Biochemist: What surface does this minibinder cover on its target, a bacterial ASCH domain-containing protein?

The target sequence: MPMYRALSLKQPWANLIRDGHKTIETRTWATPYRGELLLCASKIPAISPFGCAVCLVELIDCQPMRTRDWAKACIAPYAPAFGWHLGNVRPVPPIPVVGTLKIFSVELPDLLILEESQVNQYQKPLVDIKQSHRR

The starting binder: MTLLEKIEEYAELAAKLNEDEFEEFAEAAIEYRKEAEEYYKDIGDLSPSEKSEKFEIHEFEANIYFLKKILNR

Modelled complex:
């Protein structure tokens, strides 16, 4: 079974990343890691889905938060903060994952990538966000 | 109102600020978060999930209030 580098975060922010509304994750610490990252929803708060895998992403860059980054992070500002820039979002089935602090490793079966219609079974999409631009 | 609905309202309002207004808002938001974290640290009769969700809802409610004050000037 493959090993995944993983990061745990609270709902509803895990779903916001999965659905493309949140493209920056925030932490008080930075990482030199770049590459594939399995995002998992912590058990607390118990907002579905929780205690499980949510999506695969690519960690593209990590730098201190700038003022314009906060809207993409869908969270109120705090300090100190580093922005983890994410791309290539691929939803996965809610396979149970017990997370730990920081980036951790987890062994899981090969993950299937869900189609958009399959994702709706777990959570309603957010409010319709303004039309995105490819730039 | 759910936490998700509060985040949606927050995001809509925050997007209306210019950069200087956002910096003013961010200072208020950061200060509120420090005070709220101290308050919720001492509440012992809620489950961890209830405490976490209530903390977040109250934080977004306060932030929405700050945003509306800035936008209404």
């Amino acid at each position: 079974m493959p090993m995944y580098r993983a990061l745990s975060l609270k709902q509803p922010w895990a779903n916001l990343i999965r659905d493309g509304h949140k493209t920056i994750e925030t932490r008080t610490w930075a990482t030199p890691y770049r590459g594939e990252l399995l995002l998992c929803a912590s058990k607390i708060p118990a907002i579905s889905p929780f205690g499980c895998a949510v999506c695969l992403v690519e960690l593209i860059d990590c730098q201190p938060m700038r003022t314009r980054d906060w809207a993409k992070a869908c969270i109120a500002p705090y300090a100190p903060a580093f922005g983890w820039h994410l791309g290539n979002v691929r939803p996965v089935p809610p396979i149970p994952v017990v997370g730990t602090l920081k980036i951790f490793s987890v062994e899981l079966p090969d993950l299937l990538i869900l189609e958009e219609s399959q994702v709706n079974q777990y959570q309603k999409p957010l409010v319709d966000i303004k039309q995105s631009h490819r730039r | 109102m759910t936490l998700l609905e509060k985040i949606e309202e927050y995001a809509e309002l925050a997007a209306k600020l210019n950069e200087d207004e956002f910096e003013e808002f961010a200072e208020a938001a950061i200060e509120y978060r420090k005070e709220a974290e101290e308050y919720y640290k001492d509440i012992g009769d809620l489950s961890p999930s209830e405490k976490s969700e209530k903390f977040e809802i109250h934080e977004f409610e306060a932030n929405i209030y700050f945003l509306k004050k800035i936008l209404n000037r």

Structural biologist: Its three helices cover a largely nonpolar patch around target P12, W13 and the loop from I75 to P77, reaching out to T67 and A46. All structures and binding effects here are computed estimates, untested by experiment. Each step alters the parent sequence, meaning the best design so far.

Biochemist: What does the swap E8->K do in helix 1?

Structural biologist: It is strongly favored by the calculation and is kept. Glutamate only grazes target V127, whereas lysine lies against target L16 and H21. Its longer hydrocarbon stem probably suits those side chains.

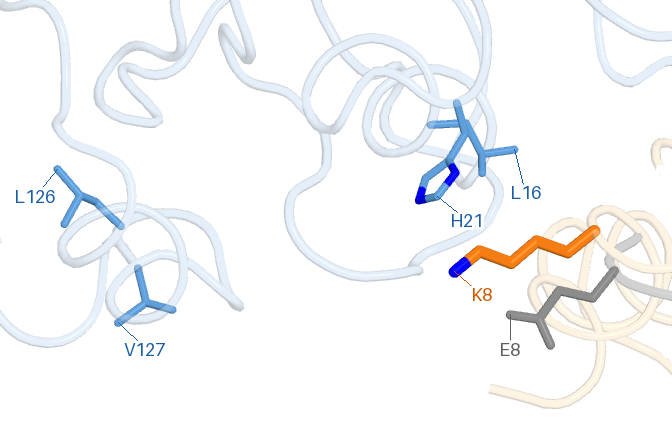
E8->K, with the old side chain gray, the new one orange, and target L16, H21, L126 and V127 blue. Dashes in these pictures mark polar contacts in a single prediction; some don't hold up in repeat predictions, and the text doesn't count them.

Biochemist: And L3->M, near that helix's start?

Structural biologist: It ranks far worse, so leucine stays. Methionine retains target P12 and adds W13, but elsewhere binder S49 loses its hydrogen bond to the target A46 backbone and binder E19 leaves target T67. Those losses may outweigh a new salt bridge from binder E56 to target K10.

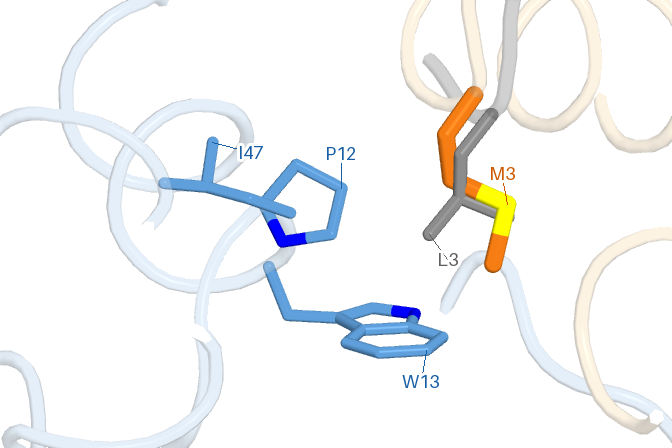
L3->M beside target P12, W13 and I47.

Biochemist: What about L4->E next door?

Structural biologist: It outperforms in silico and joins the parent sequence. Like leucine, glutamate rests on target P12 and L16, although its charge sits near the similarly negative target D19. The local chemistry doesn't explain the gain; added packing of binder A14 on target A71 and binder F60 on target I75 may contribute.

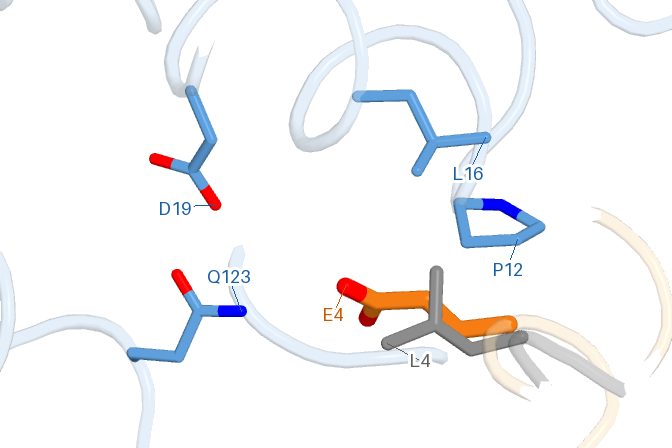
L4->E with target P12, L16, D19 and Q123.

Biochemist: How does A14->T fare, later in helix 1?

Structural biologist: The calculation strongly disfavors it. Alanine fits against target A71, while the threonine variant cannot be placed reliably. A branched side chain may be too bulky there.

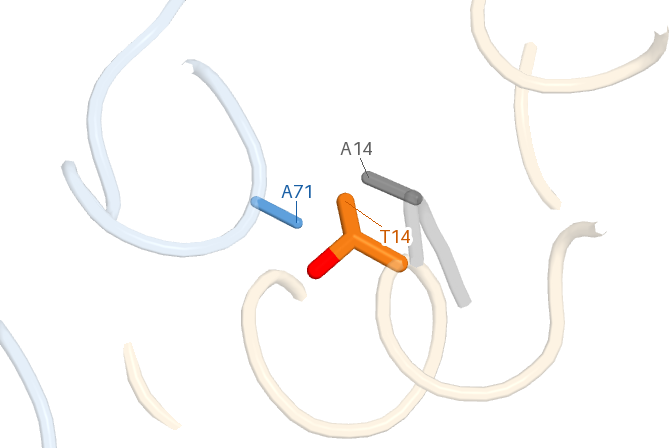
A14->T and target A71.

Biochemist: And N63->A in helix 3?

Structural biologist: It is predicted to be very harmful. Both residues merely brush target A76, yet the binder shifts, and its E4 and K8 lose target L16. The contacts at position 63 don't explain that movement.

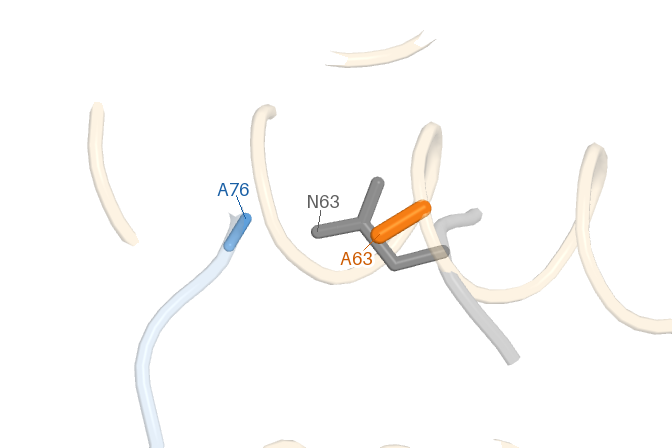
N63->A near target A76.

Biochemist: What happens with E53->M, in the same helix?

Structural biologist: It ranks about the same and isn't kept. Methionine turns a glancing contact with target I47 into nonpolar packing, without evident benefit.

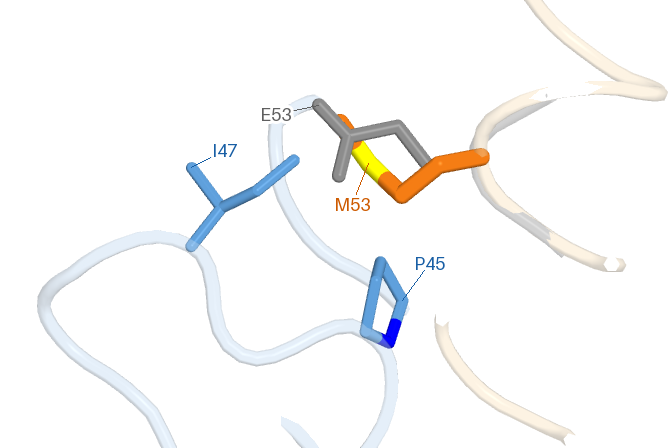
E53->M with target P45 and I47.

Biochemist: What about E19->D in helix 2?

Structural biologist: That swap is predicted to be harmless, but no improvement, so glutamate stays. Glutamate leans on target T67; the shorter aspartate only skims T67 and R68.

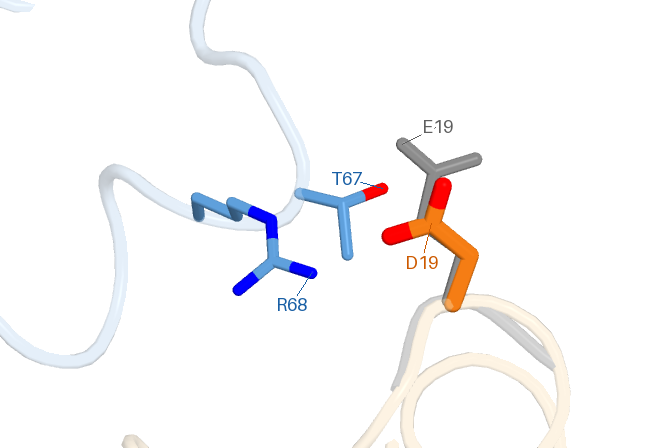
E19->D beside target T67 and R68.

Biochemist: And reversing the charge, with E19->R?

Structural biologist: It also ranks level, leaving the parent sequence unchanged. Arginine hardly reaches target T67, suggesting that neither this contact nor the charge matters much.

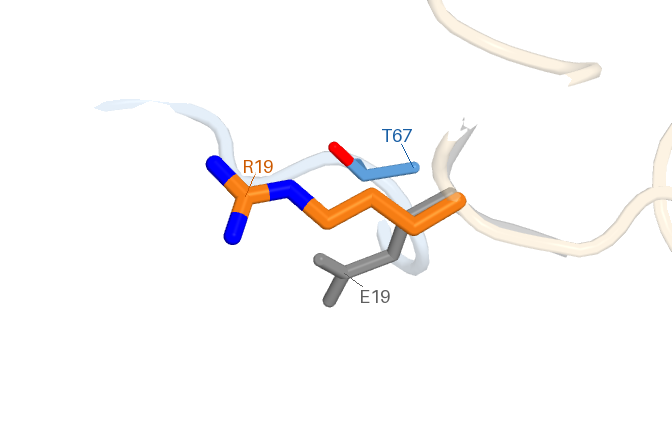
E19->R and target T67.

Biochemist: How do L3->I and A11->L in helix 1 fare with R33->H in helix 2?

Structural biologist: Together they underperform in silico. Position 3 loses target P12, while position 11 adds target L16 to its C74 contact. Histidine meets target Y78, replacing arginine's hydrogen bonds to the target backbone at A76 and P77. The binder also shifts, and no single swap can be blamed.

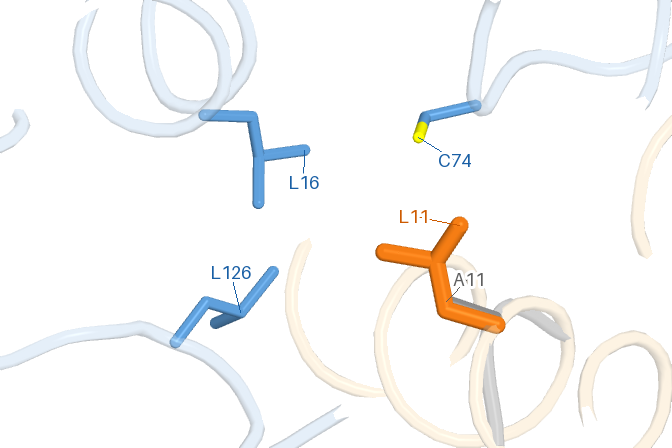
A11L's site, showing A11->L with target L16, C74 and L126, the old binder overlaid on the new pose.

Biochemist: What of F22->L and A26->D in helix 2, plus E53->K?

Structural biologist: This step ranks far worse. Leucine keeps target T67 and gains R68, but loses phenylalanine's contacts with W70 and P77. Lysine reaches target P45, and aspartate replaces alanine against target P77. Putting a charge against that nonpolar ring may be costly, though the swaps aren't separated.

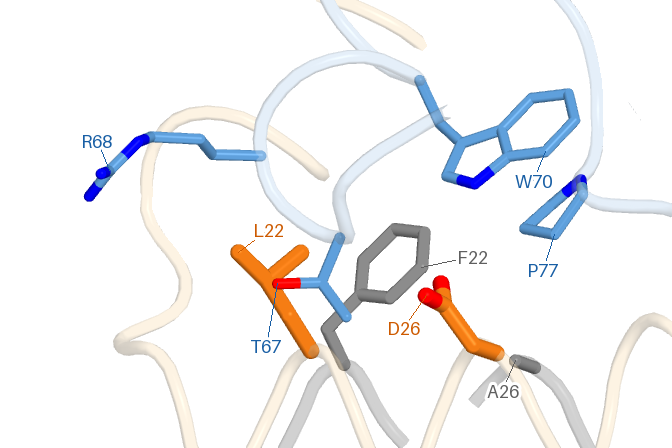
F22->L and A26->D with target T67, R68, W70 and P77.

Biochemist: And R33->D alone?

Structural biologist: It is disfavored by the calculation. Arginine's hydrogen bonds to the target A76 and P77 backbone vanish, and aspartate finds no lasting contact. A short, negative side chain plausibly suits those backbone oxygens poorly.

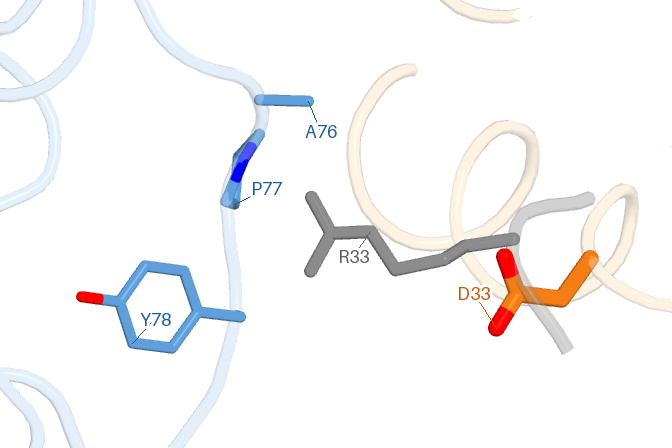
R33->D near target A76, P77 and Y78.

Biochemist: What about F22->I, I30->V and R33->K, all in helix 2?

Structural biologist: The combination is predicted to be helpful, and all three carry forward. Position 22 keeps target T67 but loses W70 and P77. Valine gives up a faint contact with target P77, and lysine lacks arginine's hydrogen bonds, so those appear dispensable. Meanwhile binder Y10 gains a hydrogen bond to the target A76 backbone, and binder F25 settles against that residue. Better seating on this loop may explain the gain, but no swap earns individual credit.

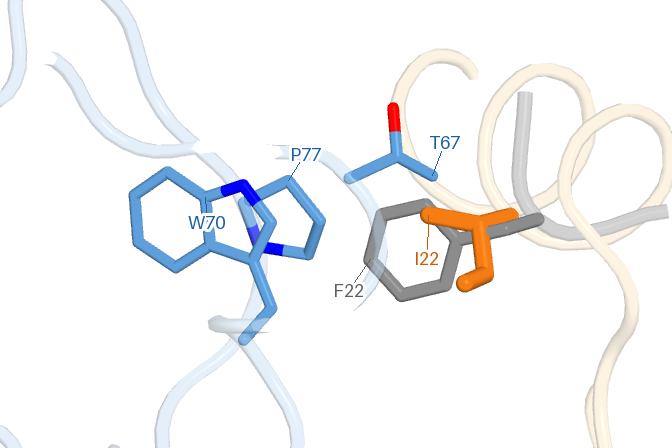
F22->I with target T67, W70 and P77.

Biochemist: From that parent sequence, what does I22->M do?

Structural biologist: It performs about equally in silico, so isoleucine stays. Flexible methionine reaches target W70 and P77 as well as T67, but the extra contact apparently adds little.

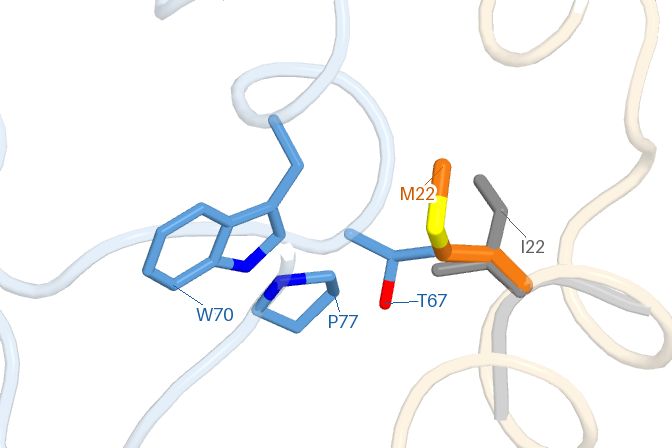
I22->M beside target T67, W70 and P77.

Biochemist: And I22->M together with A26->V and the loop swap N18->T?

Structural biologist: That set is strongly disfavored by the calculation. Neither residue at 18 holds a target contact. Methionine adds target A71 to T67, and valine adds target W70 to P77. Elsewhere, binder E4 loses target L16 and binder K8 loses target H21. Extra bulk on helix 2 may unseat helix 1, though the responsible swap is uncertain.

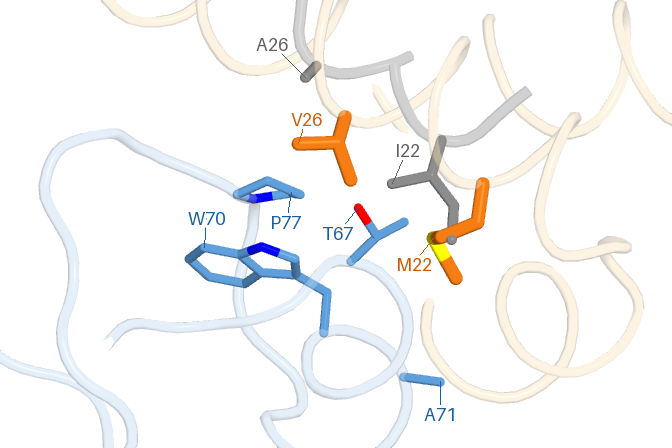
I22->M and A26->V with target T67, W70, A71 and P77.

Biochemist: What does A26->V do by itself?

Structural biologist: It ranks far worse. Alanine sits against target P77, whereas valine yields no dependable binding arrangement. This suggests a tight space, and valine could account for the previous step's result.

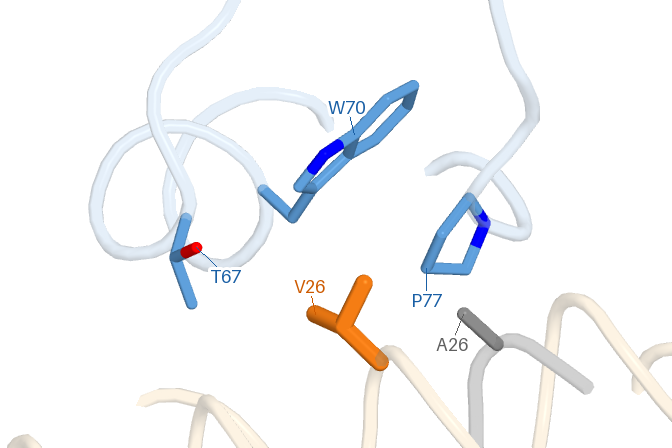
A26->V near target T67, W70 and P77.

Biochemist: How does A14->T fare in the current parent sequence?

Structural biologist: It underperforms in silico again, though less severely. Threonine scarcely meets target A71, where alanine fits closely, and binder A11 loses target C74. Crowding remains a plausible reason.

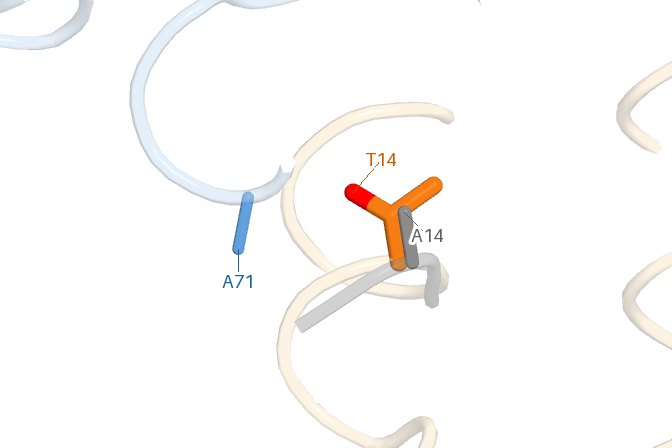
A14->T beside target A71.

Biochemist: What about I7->F in helix 1, with E19->P and I22->F in helix 2?

Structural biologist: They are predicted to be very harmful together. In the parent sequence, I7 nestles among target P12, W13, L16 and C74, while E19 and I22 touch target T67. The variant's placement is too uncertain to assign contacts. Phenylalanine might overfill the space at 7, or proline might disturb the backbone, but neither is isolated.

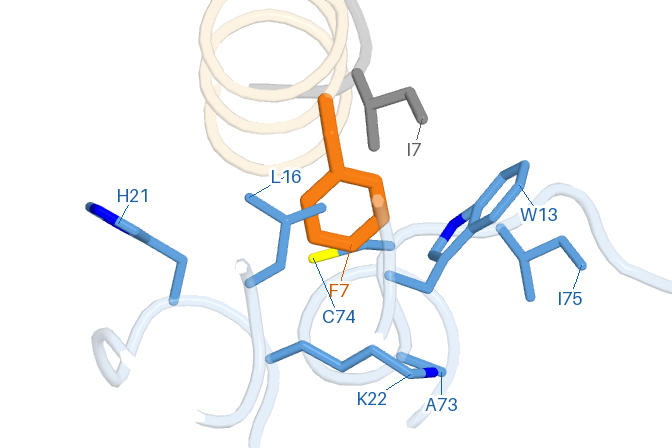
I7->F, overlaid on the earlier design's pose, with target residues including W13, L16, H21, C74 and I75.

Biochemist: Which design comes out best overall?

Structural biologist: The one carrying L4->E, E8->K, F22->I, I30->V and R33->K, which ranks far better than the start.

Its sequence: MTLEEKIKEYAELAAKLNEDEIEEFAEAAVEYKKEAEEYYKDIGDLSPSEKSEKFEIHEFEANIYFLKKILNR

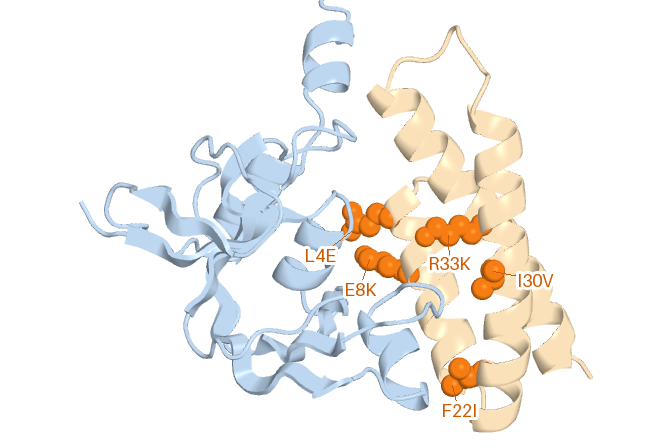
The final complex, with the target pale blue, the binder pale orange and side chains differing from the start as orange spheres.

Biochemist: So what does this target want from a binder?

Structural biologist: The predictions favor a nonpolar core, with binder I7 among target P12, W13, L16 and C74, and leucine at 3 against target P12. Aromatic residues complete it in the model, though no swap probes them: binder F60 meets target W13, while binder Y10 and F25 hold the target's C74 to P77 loop, the tyrosine adding backbone hydrogen bonds. Lysine at 8, against target L16 and H21, brings the clearest predicted gain, and glutamate is preferred to leucine at 4.

The calculations also favor small alanines at binder positions 14 and 26, facing target A71 and P77, and binder I22, V30 and K33 as a set. Positions 19, 22 and 53 tolerate the single swaps tried. The predictions argue against branched side chains at 14 or 26, methionine at 3, aspartate at 33, and trimming binder N63 to alanine, however slight its contact looks.